The target is a HIT domain-containing protein from Myxococcota: MSTPLWAPWRMPYLLRSDETAKGKGGCFFCEHPRSASAFRENLVVVVQEHASVCLNRYPFTPSHLLVAPRRHVADLAELSNEEYAALMALLRESTVRLRRAVSCSAMNVGFNLGRDAGAGVADHVHGHIVPRWAGDSNFMPVLADVRVMPEYLDDAWQRLYAAFADLPGERAPAPVSPASGEAG

The starting design is a 66-residue minibinder: DDNLPTLSGVKLEIVSEDEEYPQVKVIIEDKDDYMAFQAALNKKGDVVAVRLYSKDGAKPTAYKLD

Backbone model:
Amino acid sequence: MSTPLWAPWRMPYLLRSDETAKGKGGCFFCEHPRSASAFRENLVVVVQEHASVCLNRYPFTPSHLLVAPRRHVADLAELSNEEYAALMALLRESTVRLRRAVSCSAMNVGFNLGRDAGAGVADHVHGHIVPRWAGDSNFMPVLADVRVMPEYLDDAWQRLYAAFADLPGERAPAPVSPASGEAG
Amino acid sequence: DDNLPTLSGVKLEIVSEDEEYPQVKVIIEDKDDYMAFQAALNKKGDVVAVRLYSKDGAKPTAYKLD
Repeated sequence: MSTPLWAPWRMPYLLRSDETAKGKGGCFFCEHPRSASAFRENLVVVVQEHASVCLNRYPFTPSHLLVAPRRHVADLAELSNEEYAALMALLRESTVRLRRAVSCSAMNVGFNLGRDAGAGVADHVHGHIVPRWAGDSNFMPVLADVRVMPEYLDDAWQRLYAAFADLPGERAPAPVSPASGEAG
Repeated sequence: DDNLPTLSGVKLEIVSEDEEYPQVKVIIEDKDDYMAFQAALNKKGDVVAVRLYSKDGAKPTAYKLD
């Protein structure tokens, strides 16, 4: 029985970034959706009236998405009916576009409510959409004493930006040029 | 990992944005059919394996690096 992909690699970076998680004073789920000119650097894919979508900087699998309400509340129970409906609609639309963009065979979708459930940002509720592929967990548990690095996140952002083009909402200005020429 | 095939012709570049969030860019000279990847790093910071995610959604393939 295989170990979940995300457990081993999440521990090391949590230990290193504890000051970032608690010392910022601001909530990135609140701050990052405010300015479309910064969506690309902040990995924001789309912003709607009640909810937004961004990539996780510490993804479990490639293109792991986070969907959060605009309002800073810790639990789903604190959302109004309108906010909850909008959040879940955006979550659903995100699963469709993620599957199309990355051709995953499955997804884990869910919420970690509260710090004891493993929430990295316990004060602002957010949903996880984790794409999955056959056999994607066997690689990491077998390689003891390794940590997993994600792909270049800007490439993932551009892929999701394109996949969300038909969804209403505020989005970053269209990208001008990718960084693929660096290898030249 | 004794069962992993070895991948050659791979150029790896660490693209550092800041100290808490390092990123790796993988360039595979003879392949352009992959969509994404993951890299496994040992405690020394060496990349010892990669897993490639293909554009068609097939099972990802893991490789050792030498």

The site centres on the target strand from Arg147 to Pro150, which pairs with the binder's third strand through backbone hydrogen bonds. Around it, the target offers nonpolar surfaces at Pro62, Val102, Trp133, Phe139 and Tyr152. Every structure and binding effect described here is computed, not measured. Each binder mutant is compared with the parent sequence, the best design up to that point.

What does V24L/L41F/A49L do? Computed binding stays about level, and the parent sequence is kept. Binder Leu24 and Phe41 meet target Met149 as their predecessors do. Binder Leu49 adds contact with target Leu143, while position 41 loses its packing against target Arg147.

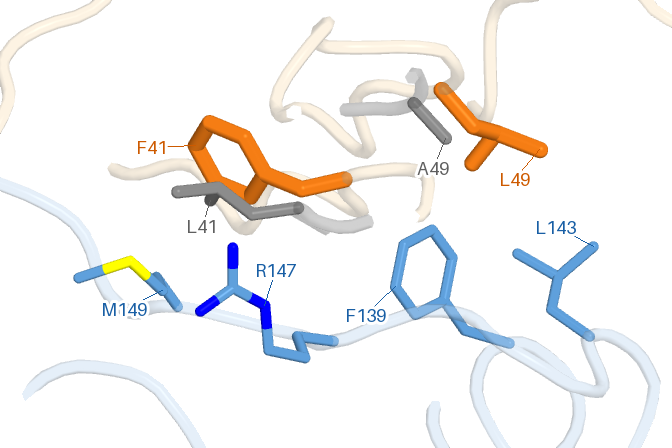
L41F/A49L is shown with target Phe139, Leu143, Arg147 and Met149, with old side chains gray, new ones orange and target residues blue. Here and below, any dashes link polar atoms that lie close in one sampled model; the text goes by what most predictions agree on, which may be fewer bonds.

How does P22R/Q23I fare? It comes out behind in the prediction, with no reliable placement on the target. Binder Gln23 normally hydrogen-bonds to the backbone of target Leu153. An isoleucine side chain cannot, though losing the binder's rigid Pro22 may also matter.

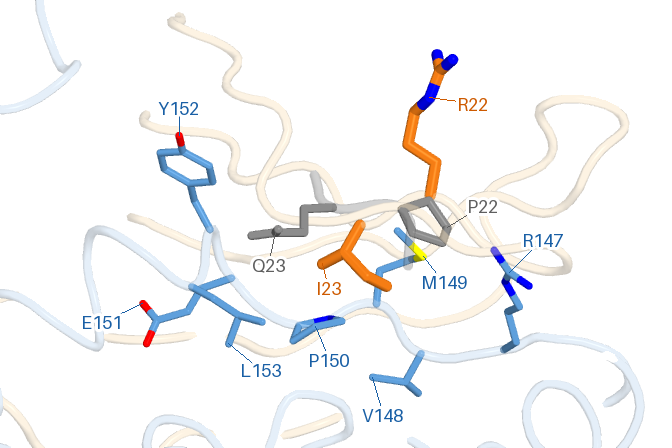
P22R/Q23I is laid onto the parent's pose beside target Arg147 through Leu153.

What follows from A40Q/N42E? The mutant underperforms in silico, and its position is uncertain. Binder Ala40 sits against target Phe139 and Val146, where glutamine may fit poorly. The binder's new Glu42 could also repel target Asp145.

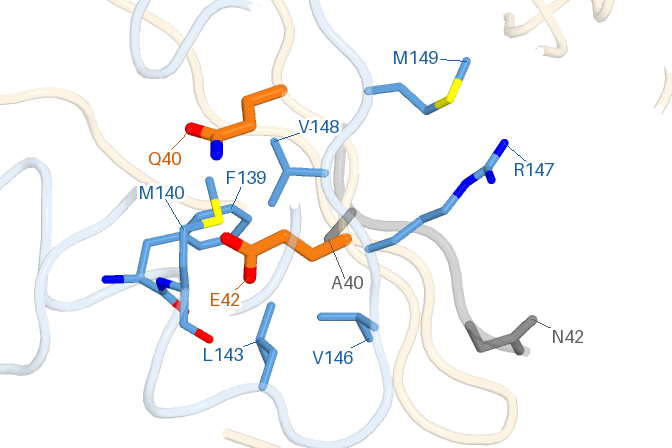
A40Q/N42E is overlaid on the parent's pose near target Phe139, Leu143 and Val146.

Does M35S/A39I change the picture? Computed binding goes down, and no dependable complex emerges. Serine probably cannot match the contact binder Met35 makes with target Val102 and Arg159, but its effect is not separated from that of A39I.

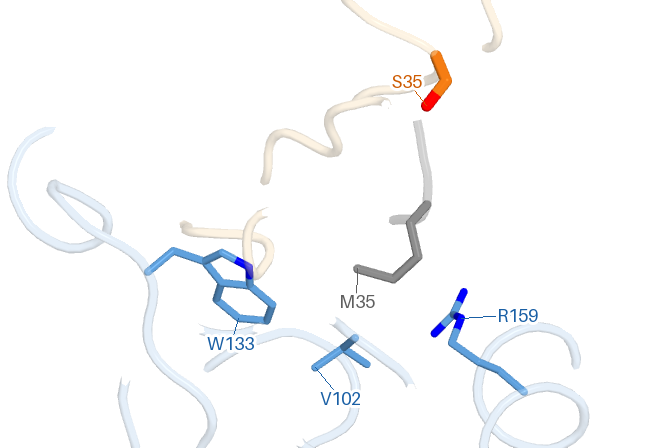
M35S is placed on the parent's pose with target Val102, Trp133 and Arg159.

What about Q38S/A39I? The modelled interaction gets weaker, again without a trustworthy arrangement. Binder Gln38 hydrogen-bonds to the backbone of target Phe60 and lies against target Pro62 and Val148. Serine may be too short to fill that space.

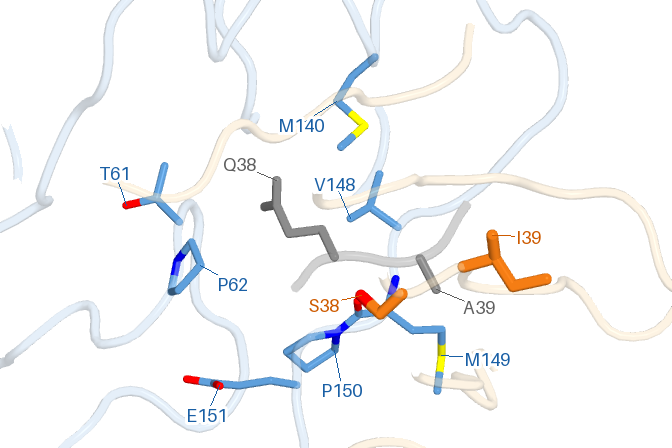
Q38S/A39I is superimposed on the parent's pose near target Pro62, Val148 and Met149.

Where does F37H/L41I land? It comes out ahead in the prediction and becomes the parent sequence. Binder His37 keeps the contact with target Glu151, and a polar ring may suit that acidic neighbour. Binder Ile41 retains the backbone bond to target Arg147. The contacts change too little to explain the gain.

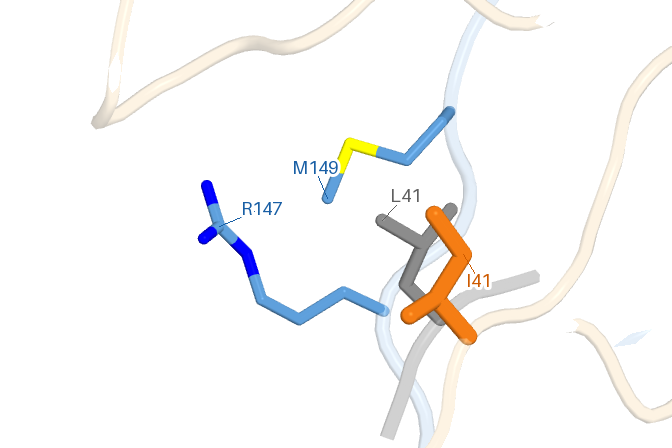
L41I appears with target Arg147 and Met149.

How does Q23L/Q38L compare? Computed binding falls. The binder shifts, and its Tyr21 leaves target Tyr13. Both leucines still touch the target, but the glutamines' hydrogen bonds to the backbones of target Leu153 and Phe60 vanish, suggesting that nonpolar contact alone is a poor substitute.

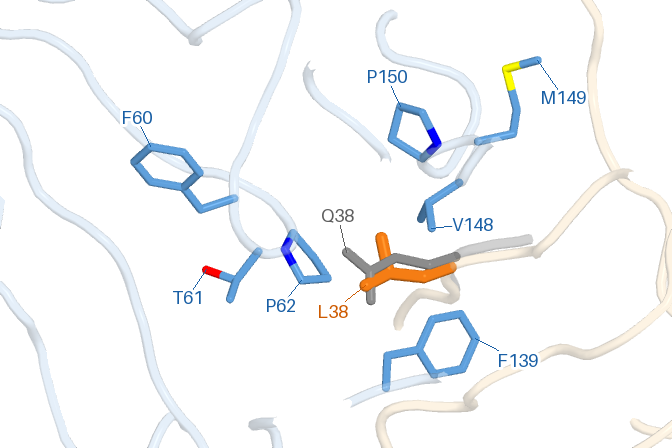
Q38L is drawn with target Phe60, Pro62, Val148 and Pro150.

What is the effect of A36Q/I41L? This mutant outperforms the parent sequence in silico and takes its place. Where binder Ala36 meets only target Pro62, Gln36 also reaches target Val102, Glu151 and Arg159, and hydrogen-bonds to target Ser63 and Arg159. That plausibly outweighs some packing lost by binder Met35, although the return to Leu41 may contribute.

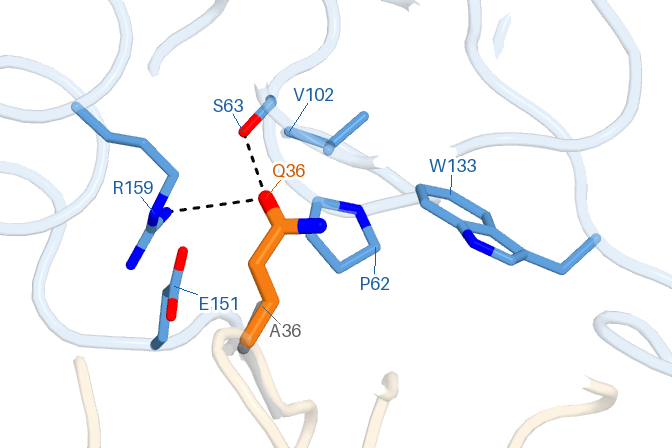
A36Q is shown among target Pro62, Ser63, Val102, Glu151 and Arg159.

Does M35L/S54P make a difference? The prediction is essentially unchanged, so neither replacement is kept. Binder Leu35 preserves the contact with target Val102 and adds packing against target Arg159, while binder Pro54 makes no lasting contact.

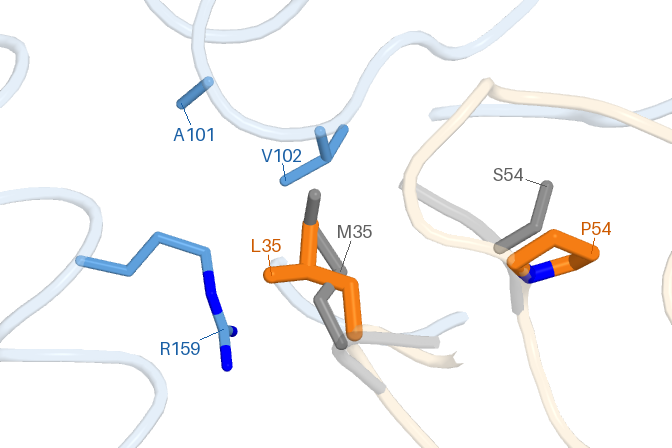
M35L/S54P appears beside target Ala101, Val102 and Arg159.

What happens with V15M/E19P? Computed binding goes up, and both replacements carry forward. Binder Met15 rests on target Tyr152 as valine does, and binder His37 gains a backbone hydrogen bond to target Glu151. Position 19 has no persistent contact either way, so proline may act by stiffening the binder's loop.

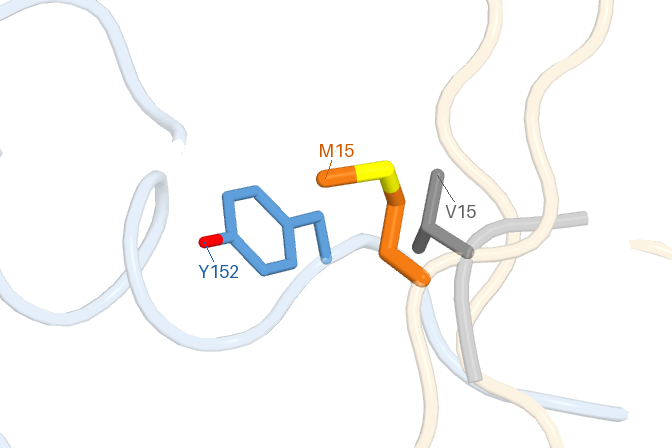
V15M is drawn with target Tyr152.

How does Y21M/K25Y perform? The modelled interaction gets much weaker. Binder Met21 keeps target Tyr58 and adds target Tyr13 and Met149. Binder Tyr25 still meets target Tyr152 but lacks lysine's salt bridge to target Asp155. Losing that charge pair, or the ring at position 21, could be responsible.

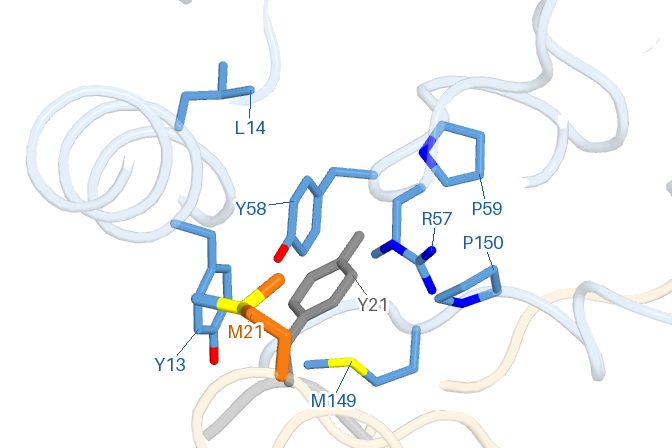
Y21M is shown with target Tyr13, Arg57, Tyr58 and Met149.

What does P22L/S54L bring? It comes out behind in the prediction. Binder Leu22 only grazes target Met149, which proline contacts fully, and binder Glu20 loses its backbone hydrogen bond to target Arg147. With binder Leu54 making no stable contact, a change in loop shape is a plausible cause.

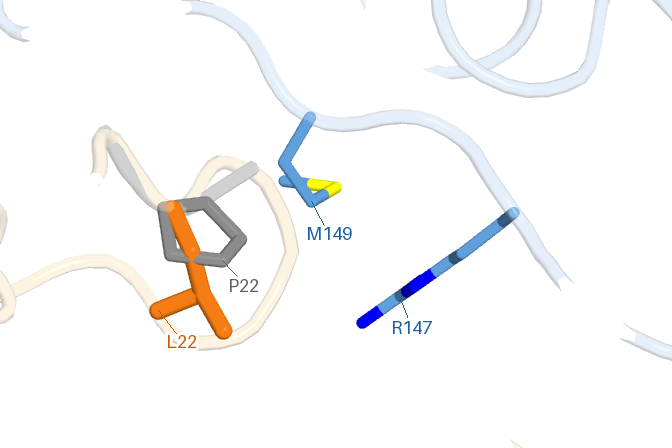
P22L appears near target Arg147 and Met149.

And P22W/Q23R? Computed binding drops sharply. Binder Trp22 hardly reaches the target, and binder Arg23 bonds to the backbone of target Arg57 instead of Leu153. Elsewhere, hydrogen bonds to target Arg147, Pro150 and Phe60 disappear, apparently outweighing new backbone pairing with target Glu151.

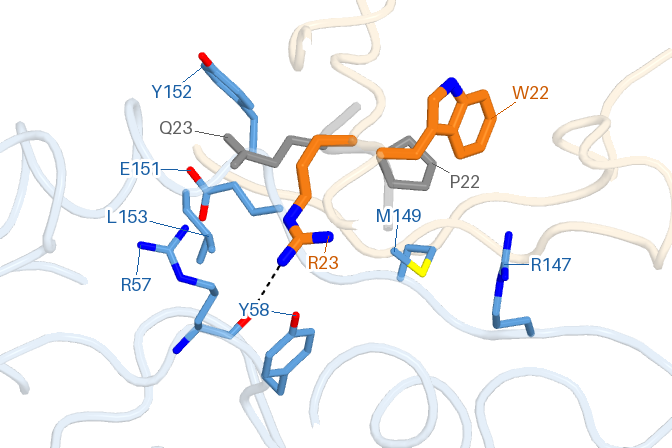
P22W/Q23R is drawn with target Arg57, Arg147, Met149, Tyr152 and Leu153.

What comes of I27T/A39I/R51E? The modelled interaction gets stronger, making this the parent sequence. Binder Ile39 adds side-chain contact to its backbone bond with target Met149, so isoleucine is tolerated here despite its earlier pairings. Binder Glu51 keeps target Phe139 but gives up target Asp136, and binder Thr27 has no regular contact. Binder Pro19 and Tyr21 gain hydrogen bonds to target Arg147 and Arg57, respectively, while backbone pairing with target Pro150 is lost. No single replacement can be credited.

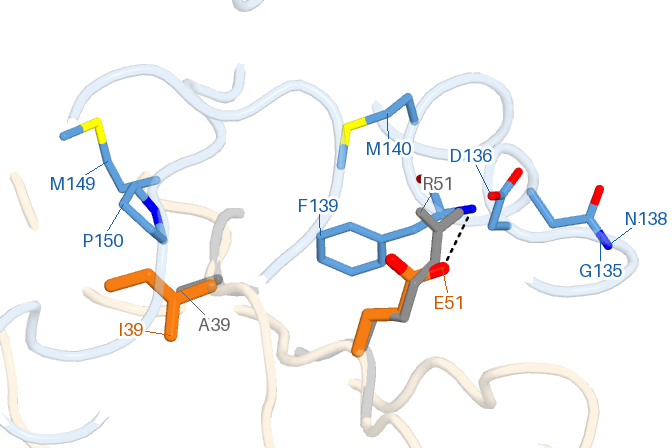
A39I/R51E is shown with target Asp136, Phe139 and Met149.

How does M35L/S54P behave in this background? It again roughly ties in silico and is left out. Binder Leu35 adds contact with target Arg159, and binder Leu4 meets target Val142 and Leu143, so extra contact need not mean a predicted gain.

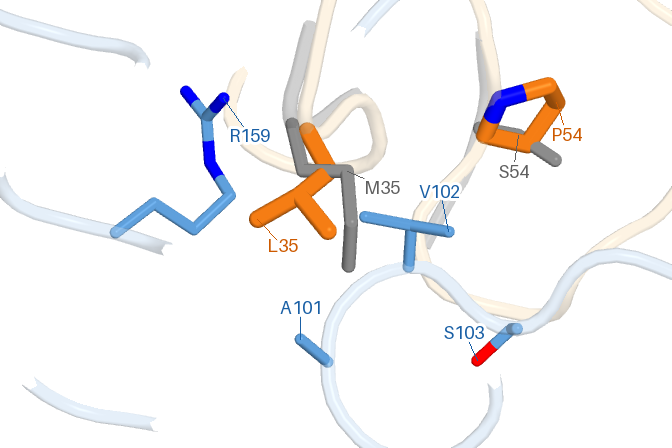
M35L/S54P appears with target Ala101, Val102, Ser103 and Arg159.

What does K55R/G57K do? It falls far behind in the prediction. Binder Arg55 still hydrogen-bonds to target Ser103, and binder Lys57 merely brushes target Ser105. However, binder Met35 and Gln36 lose hydrogen bonds to target Arg159 and Ser63, respectively. Replacing a flexible glycine may reshape the loop and disturb that patch.

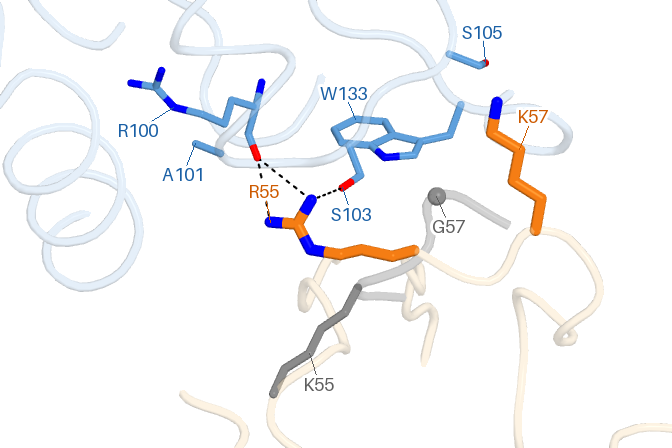
K55R/G57K is drawn near target Ser103, Ser105 and Trp133.

How does Q38I/A40Y turn out? It underperforms by a wide margin in silico and cannot be placed reliably. Binder Gln38 and Ala40 lie against target Val148 and Val146, respectively, where a branched side chain and a large ring may crowd the strand pairing.

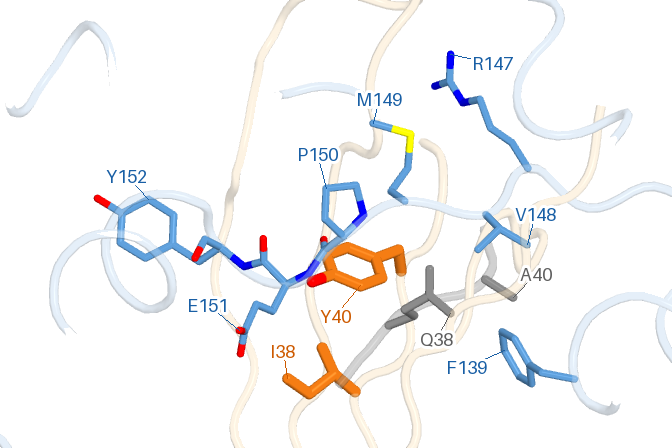
Q38I/A40Y is laid onto the parent's pose with target Phe139 and Arg147 through Tyr152.

The best design carries V15M/E19P/I27T/A36Q/F37H/A39I/R51E, has a confidently modelled interface, and comes out far ahead of the start in the prediction: DDNLPTLSGVKLEIMSEDPEYPQVKVTIEDKDDYMQHQIALNKKGDVVAVELYSKDGAKPTAYKLD

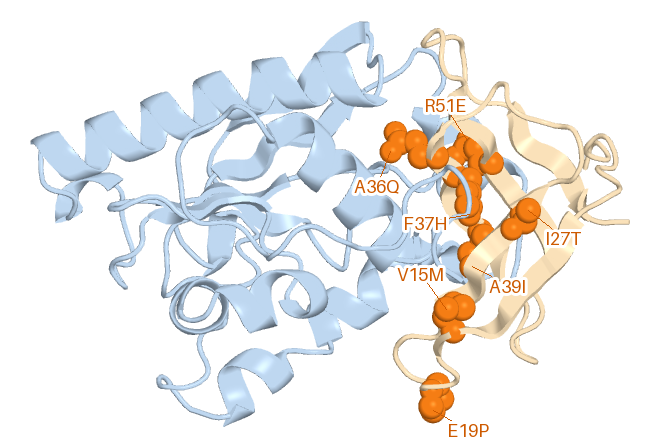
The final complex shows the target in pale blue and the binder in pale orange, with side chains that differ from the start as orange spheres.

The predictions favor a binder strand whose backbone pairs with target Glu151, Met149 and Arg147, here through binder His37, Ile39 and Leu41. Along that strand, they favor methionine or leucine at 35 against target Val102, glutamine at 36 reaching target Ser63 and Arg159, glutamine at 38, and a small side chain at 40. Because the replacements come in groups, these individual preferences are inferences.

On one flank, the favored binder has Tyr21 against target Arg57 and Tyr58, prolines at 19 and 22, Met15 on target Tyr152, Gln23 bonding to the backbone of target Leu153, and Lys25 paired with target Asp155. On the other, binder Tyr53 and Pro60 cover target Trp133, while binder Ala49 and Ala62 meet target Phe139.

The predictions disfavor mutants that replace binder Pro22, Gln23 or Gln38, enlarge Ala40, or shrink Met35 to serine, along with the pairs Y21M/K25Y and K55R/G57K. Added nonpolar contact does not appear to make up for lost hydrogen bonds or a lost salt bridge.